# Substitutions in a nanobody against an IS110-like transposase domain protein

The target was a Transposase IS110-like N-terminal domain-containing protein from Bradyrhizobium.

Target sequence, possibly a single domain of the protein: MMAQNEVVVVGIDVAKDKVDACIRSLSQRQTFPSTAEGQRALIRWLRKHKVGKAVMEASGGYERDWAKALRDARIEVRIVDPKRVRSFAPHPP

Starting nanobody, numbered sequentially rather than by an antibody scheme: QVQLQESGGGLVQAGGSLRLSCAVSGITDNNYNVYWYRQAPGKQRELVAIIYDDGSTKYADSAKGRFTISRDNTKNTVYLQMDNLKPEDTAVYYCNALHRGRSYWGQGTQVTVSS

A model of the two together, with the target as the first chain:
């Protein structure tokens, strides 16, 4: 079933040395290193795909710099609690 | 409000050509991307081509060399020129416009390529 109108959401899987970004509705994915250059590249990629919102899982603090960078770039970020991770892992397209 | 209308689909013999159109209404600043997808019965929807607001393009491997995406901002219309069509190109083709964090879909247009 195809939605007529929806927010473009990126899911960001945060690790110590990288993030994996996936815009499931667009079938677009890319990996970015945990560096200043990687942060700038992620932001540029999100803007190129007109992303409206990012969702990332709390990841032992590794997510904090990424979330700050995205918010400073005026991209809405929601950090979800890993204790109840159901929103983007168990329901693939 | 934002609306997308695909047209140009139909029945064509293998080796033939079709031009699909995606007319976008309700967006006035030209700051939108258009993605063409297709979905054959029993298969997952797959990306065919992208044209970004700056005019740059990206193609899936299955489309390279045969399909050309283009846009006319004076008409707010994006085109997908499909040449050398093959039976495996048979699908419903959808355009998807991305504007200011939101995604808008058309209803789709059927392309049927007979052998």
């Amino acid at each position: 079933m195809m939605a007529q109108n929806e927010v473009v959401v990126v899911g960001i899987d945060v690790a110590k040395d990288k993030v994996d970004a996936c815009i499931r509705s667009l079938s677009q994915r890319q990996t970015f290193p945990s560096t200043a250059e990687g942060q700038r590249a992620l932001i540029r990629w999100l803007r190129k795909h007109k992303v409206g919102k990012a969702v990332m899982e709390a990841s032992g603090g590794y997510e904090r710099d990424w979330a700050k960078a995205l918010r400073d770039a005026r991209i809405e970020v929601r950090i979800v609690d890993p204790k109840r991770v159901r929103s983007f892992a168990p329901h693939p397209p | 409000q934002v609306q997308l209308q695909e047209s140009g689909g139909g029945l064509v013999q293998a080796g033939g050509s079709l031009r699909l159109s995606c007319a976008v209404s309700g967006i006035t600043d030209n700051n939108y991307n258009v993605y063409w997808y297709r979905q054959a019965p029993g298969k997952q929807r797959e990306l065919v081509a992208i044209i970004y607001d700056d005019g740059s393009t990206k193609y899936a491997d299955s489309a390279k060399g045969r399909f050309t995406i283009s846009r006319d901002n004076t008409k707010n219309t994006v085109y997908l020129q499909m040449d050398n069509l093959k039976p495996e190109d048979t699908a419903v083709y959808y355009c998807n416009a991305l504007h200011r964090g939101r995604s808008y879909w058309g209803q789709g247009t059927q392309v049927t390529v007979s052998s």

All structures were modelled, and every effect on binding came from a computed interface score rather than from an experiment.

## Y52F

The CDR2 substitution Y52F was superior to the starting design by the score. Phenylalanine packed against target K48 and H49, just as tyrosine had. The tyrosine hydroxyl had made no hydrogen bond to the target and may have been dispensable, although the unchanged contacts did not explain the gain. This design became the reference for subsequent substitutions and comparisons.

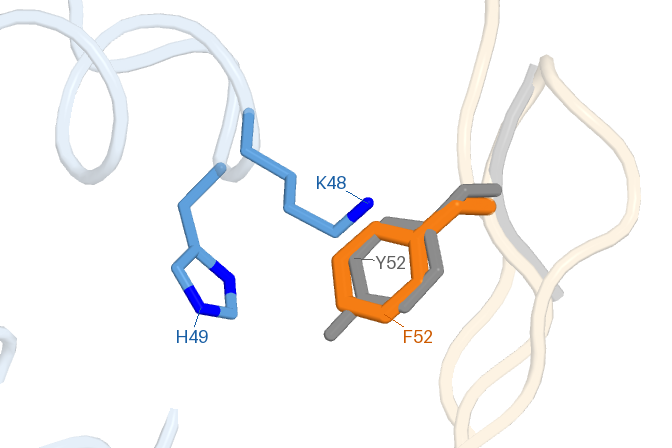
Y52F beside target K48 and H49, with the old side chain in gray, the new one in orange and target residues in blue. Each close-up shows one of several predicted models, with close polar atoms joined by dashes; the text goes by what most predictions agree on, which may be fewer bonds.

## D54E

Lengthening a CDR2 acid with D54E left predicted binding about the same. Both aspartate and glutamate formed a salt bridge with target K48, whose flexible side chain could presumably accommodate either length. Elsewhere, binder D53 gained packing against target K50, while binder Y37 and R102 lost their packing against target L26 and N5, respectively. The reference kept D54.

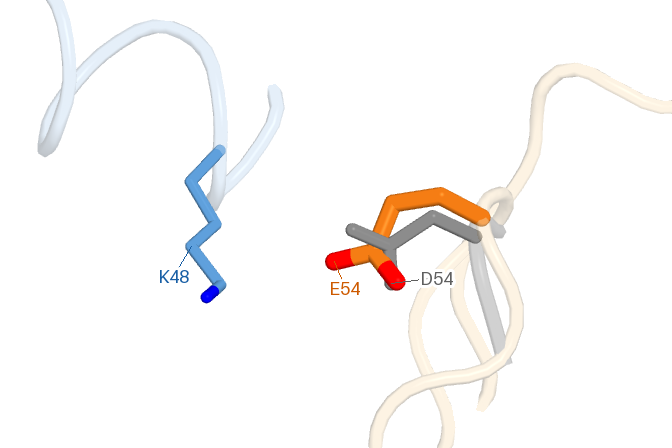
D54E with target K48.

## F52W

F52W was predicted to diminish binding. Tryptophan preserved the phenylalanine's packing against target K48 and H49 and added a hydrogen bond to the K48 backbone. Framework residue W105 also gained a backbone hydrogen bond with target Q4. These added contacts could not account for a decline; the larger ring may simply have fitted less comfortably. F52 was retained.

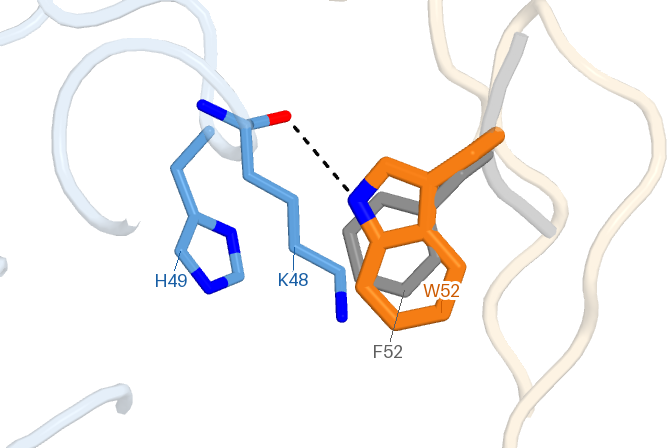
F52W with target K48 and H49.

## D53Q

The design carrying D53Q, in CDR2, was far inferior by the score. The aspartate had formed a salt bridge with target K50, whereas the glutamine variant could not be placed reliably on the target. Glutamine is longer and uncharged, so the loss of a well-positioned negative charge was a plausible cause. The substitution was discarded.

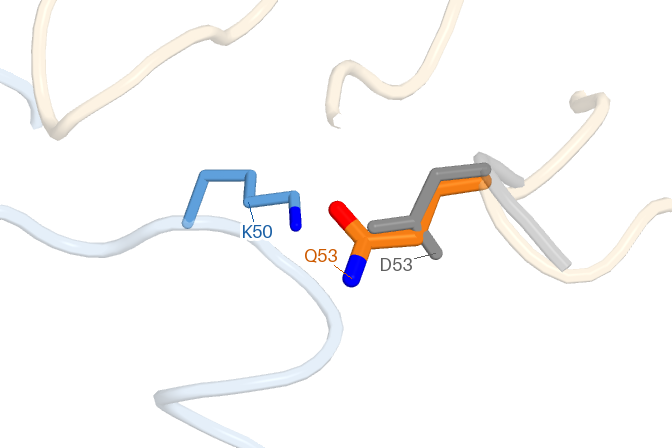
D53Q near target K50, with the variant laid onto the reference pose.

## F52Q

Replacing the CDR2 ring through F52Q was predicted to diminish binding. Glutamine still lay against target K48 but lost the contact with H49, suggesting that a flexible, polar side chain covered this patch less well than a flat ring. Binder R102 also ceased to pack against target N5 and E6, although binder W105 gained a backbone hydrogen bond with target Q4. The reference was unchanged.

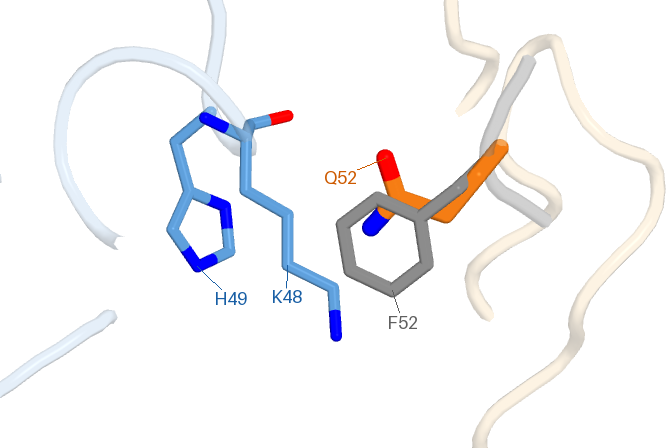
F52Q with target K48 and H49.

## F52I and D54S

Together, F52I and D54S in CDR2 were far inferior to the reference by the score. Isoleucine, like glutamine, reached target K48 but not H49, so hydrophobicity alone appeared insufficient to reproduce the ring's packing. Serine gave up the aspartate's salt bridge with target K48 and found no lasting contact. Either loss could have contributed, and neither substitution was kept.

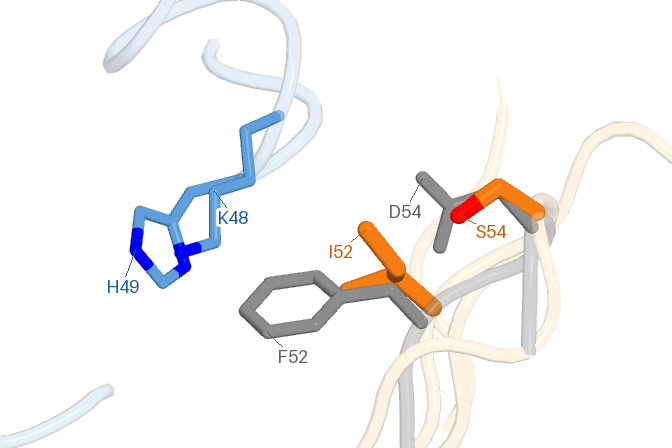
F52I and D54S with target K48 and H49.

## S103D

S103D, in CDR3, was predicted to diminish binding sharply. The serine had paired with target E6 through a backbone-to-backbone hydrogen bond, but the aspartate variant yielded no dependable model of the complex. Aspartate can make the same backbone bond, so the likelier difficulty was its negative charge beside the target glutamate. The reference kept S103.

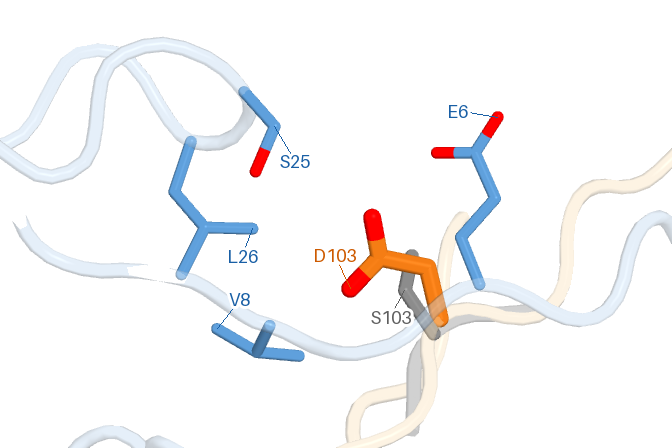
S103D near target E6, V8, S25 and L26, with the variant laid onto the reference pose.

## N31K and F52Y

Combining N31K in CDR1 with the reversion F52Y gave a design inferior by the score. Lysine only grazed target K50, as asparagine had, and tyrosine kept the packing against target K48 and H49. Binder W105 gained a backbone hydrogen bond with target Q4, while binder R102 lost its packing against target N5. The result agreed with the earlier preference for phenylalanine, but a positive charge near target K50 might also have been unfavorable. Both substitutions were dropped.

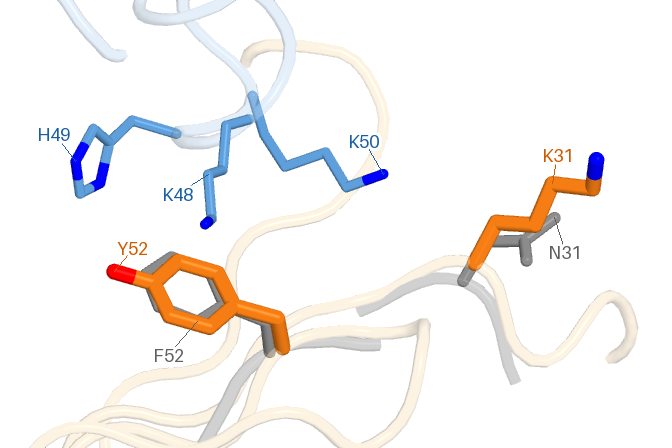
F52Y and N31K with target K48, H49 and K50.

## Y35W

A large drop in binding was predicted for Y35W in CDR1. The tyrosine had rested against target L26 and H49 and hydrogen-bonded to H49; with tryptophan, the binder's placement became uncertain. The bulkier double ring may have lacked room between the two proteins. Y35 remained in the reference.

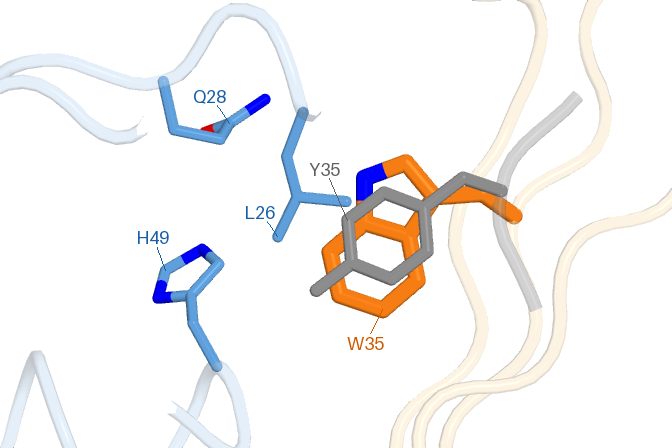
Y35W with target L26, Q28 and H49.

## K58D

The charge reversal K58D, in CDR2, was inferior by the score. Lysine had donated a hydrogen bond to target Q28, whereas the shorter aspartate made no persistent target contact. Binder R102 also lost its packing against target N5. Reduced reach or the new negative charge could have been responsible, and K58 was retained.

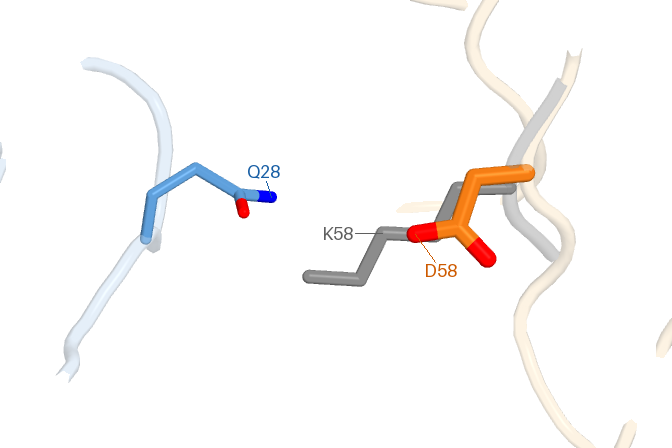
K58D with target Q28.

## D53S and S56F

The CDR2 pair D53S and S56F was predicted to diminish binding greatly. S53 replaced the salt bridge to target K50 with a neutral hydrogen bond, and F56 merely brushed target K48, to which the serine had been hydrogen-bonded. Binder R102 lost its packing against target E6 as well. The decline was consistent with a need for the D53 charge, although the two substitutions were not separated. Neither was carried forward.

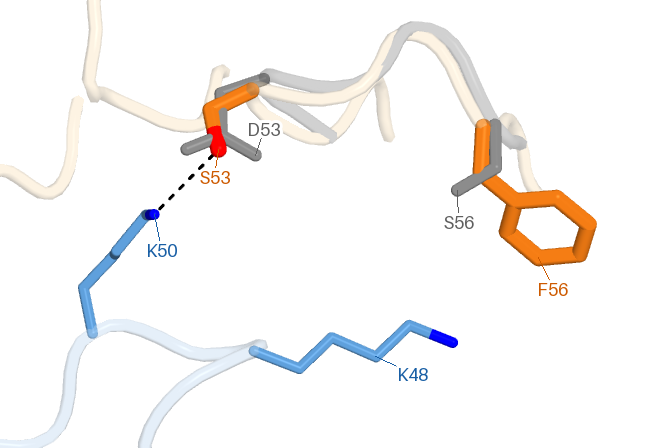
D53S and S56F with target K48 and K50.

## L98V

L98V, in CDR3, was far superior by the score. Valine packed against the same target residues as leucine, namely V8, L26 and K50, and binder D53 gained packing against target K50. So similar a set of contacts did not readily explain the size of the gain. The shorter, beta-branched side chain may have fitted this largely nonpolar patch more closely or steadied the base of the loop. This design became the reference.

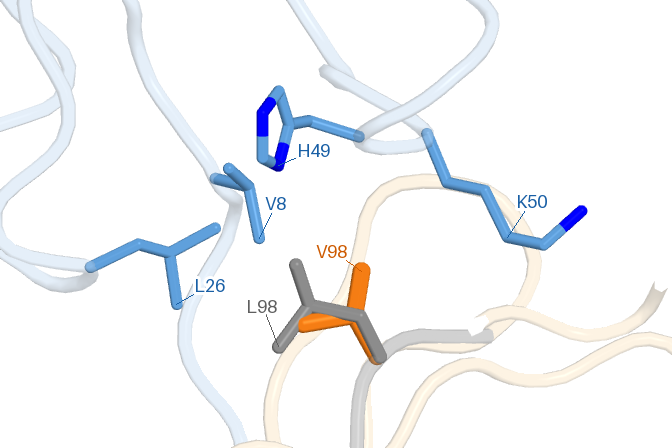
L98V with target V8, L26, H49 and K50.

## Y35S and R100Q

Y35S in CDR1, together with R100Q in CDR3, produced little change in the score. Serine lost the tyrosine's packing against target L26 and H49 and its hydrogen bond to H49. Glutamine lost the arginine's marginal contact with target K50, and binder R102 no longer packed against target V7. Unless the substitutions offset each other, the Y35 contacts mattered less than their appearance suggested, and the difficulty with tryptophan was more probably one of bulk. The reference stood.

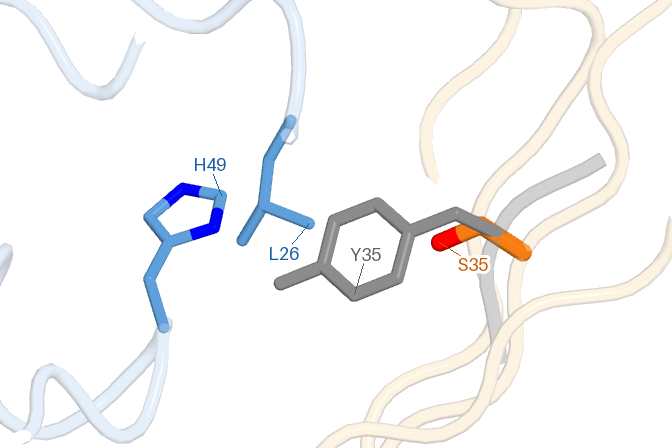
Y35S with target L26 and H49.

## R102F

Predicted binding was essentially unchanged by R102F in CDR3. Arginine had hydrogen-bonded to target N5 and packed against N5, E6 and V7, whereas phenylalanine kept only the V7 contact. The arginine's additional contacts therefore seemed to contribute little, or were balanced by nonpolar packing of the ring. R102 was retained.

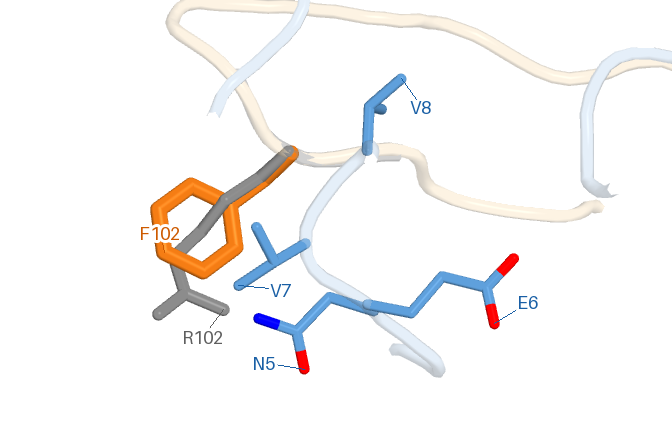
R102F with target N5, E6, V7 and V8.

## N31P and N33F

The CDR1 substitutions N31P and N33F were jointly far inferior by the score, and no credible binding arrangement emerged. In the reference, N31 had only skimmed target K50, while N33 had packed against K50 and hydrogen-bonded to the backbone of target K48. Phenylalanine cannot supply that side-chain bond, and proline might have distorted the loop, but their effects could not be distinguished. Both were discarded.

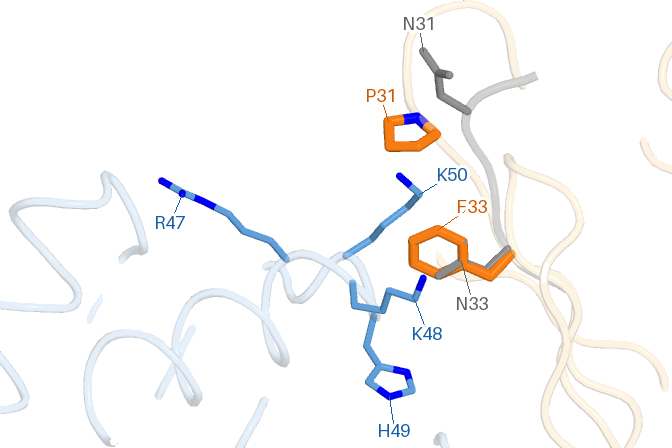
N33F and N31P near target R47, K48, H49 and K50, with the variant laid onto the reference pose.

## I50L and S103R

I50L in CDR2, combined with S103R in CDR3, was predicted to boost binding. Leucine, like isoleucine, made only glancing contact with target Q28 and H49. Arginine preserved the serine's backbone hydrogen bond with target E6, added a salt bridge to that residue, and packed against E6, S25 and L26. Binder W105 gained packing against target N5 and E6, while binder K58 lost its hydrogen bond to target Q28 and binder R102 its contact with target V7.

Charge pairing with target E6 would fit both this result and that of S103D, but without a single substitution the gain could not be assigned to R103. Both changes entered the reference.

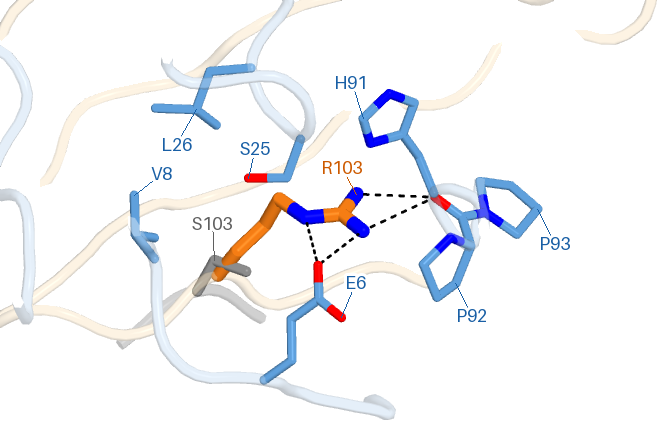
S103R with target E6, V8, S25, L26, H91, P92 and P93.

## D54Y and R100A

With D54Y in CDR2 and R100A in CDR3, the design was comparable to the reference by the score. Tyrosine exchanged the salt bridge with target K48 for a faint contact, and alanine, like arginine, scarcely met target K50. Binder L4 gained a backbone hydrogen bond with target M1, while binder V98 lost its packing against target K50. The D54 salt bridge thus appeared dispensable in this combination. Neither substitution was adopted.

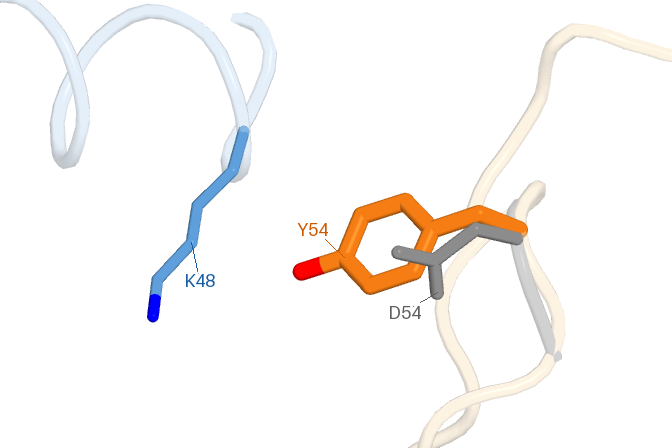
D54Y with target K48.

## F52Y

The reversion F52Y, made alone, had no appreciable effect on predicted binding. Both rings again packed against target K48 and H49. The earlier advantage of phenylalanine therefore seemed to depend on the surrounding sequence, in a way the contacts did not reveal. The reference kept F52.

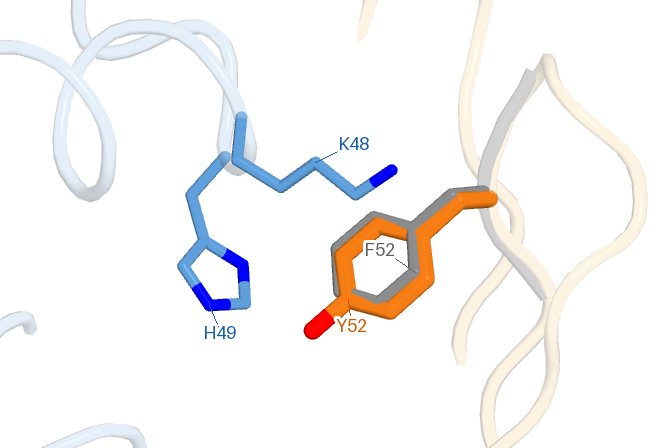
F52Y with target K48 and H49.

## R100D

R100D, in CDR3, was level with the reference by the score. Arginine had been at the edge of contact with target K50, and aspartate formed no stable interaction with the target. Tolerance of a full charge reversal suggested that this side chain lay largely outside the interface. The reference was unchanged.

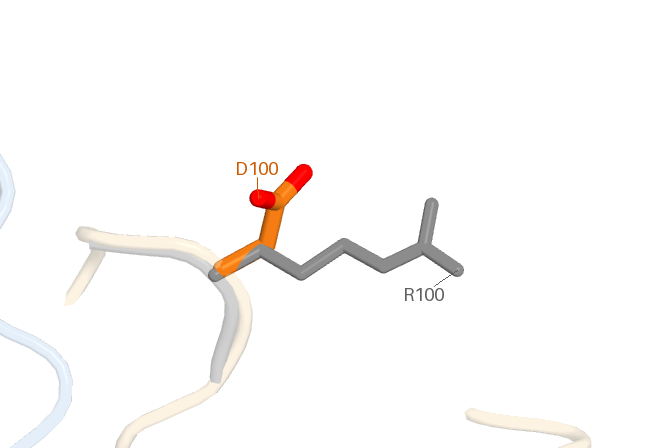
R100D, with no target residue close enough to be drawn.

## The resulting design and the target's preferences

The best design carried I50L, Y52F, L98V and S103R. It was far superior to the starting nanobody by the score, and its interface was predicted with confidence.

Its sequence was: QVQLQESGGGLVQAGGSLRLSCAVSGITDNNYNVYWYRQAPGKQRELVALIFDDGSTKYADSAKGRFTISRDNTKNTVYLQMDNLKPEDTAVYYCNAVHRGRRYWGQGTQVTVSS

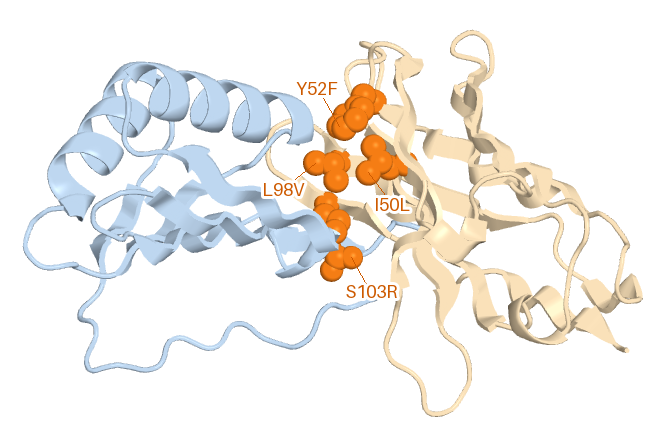
The final complex, with the target in pale blue, the binder in pale orange and the side chains that differ from the start as orange spheres.

The predictions favored a binder that engaged two neighboring regions of the target. Along the target's N-terminal segment, binder V2, W105, R103 and G101 made backbone hydrogen bonds with target A3, Q4, E6 and V8, respectively, and framework Y37 and R45 bonded to the backbone of target L26 and S25. Here the favored side chains were a compact hydrophobic valine at binder position 98, against target L26 and K50, and probably an arginine at 103, facing target E6.

Around target K48, H49 and K50, the predictions favored aspartate at binder position 53 and a single aromatic ring at 52, with phenylalanine matching or exceeding tyrosine. They also supported keeping the small, polar N33 and the basic K58, although N33 was never changed alone and the K58 hydrogen bond was absent from the final model. Binder positions 54, 100 and 102 appeared more permissive.

The substitutions to avoid, by these predictions, were those that removed the charge at binder position 53, placed an acid at 103 or 58, introduced tryptophan at 35 or 52, or took away the ring at 52.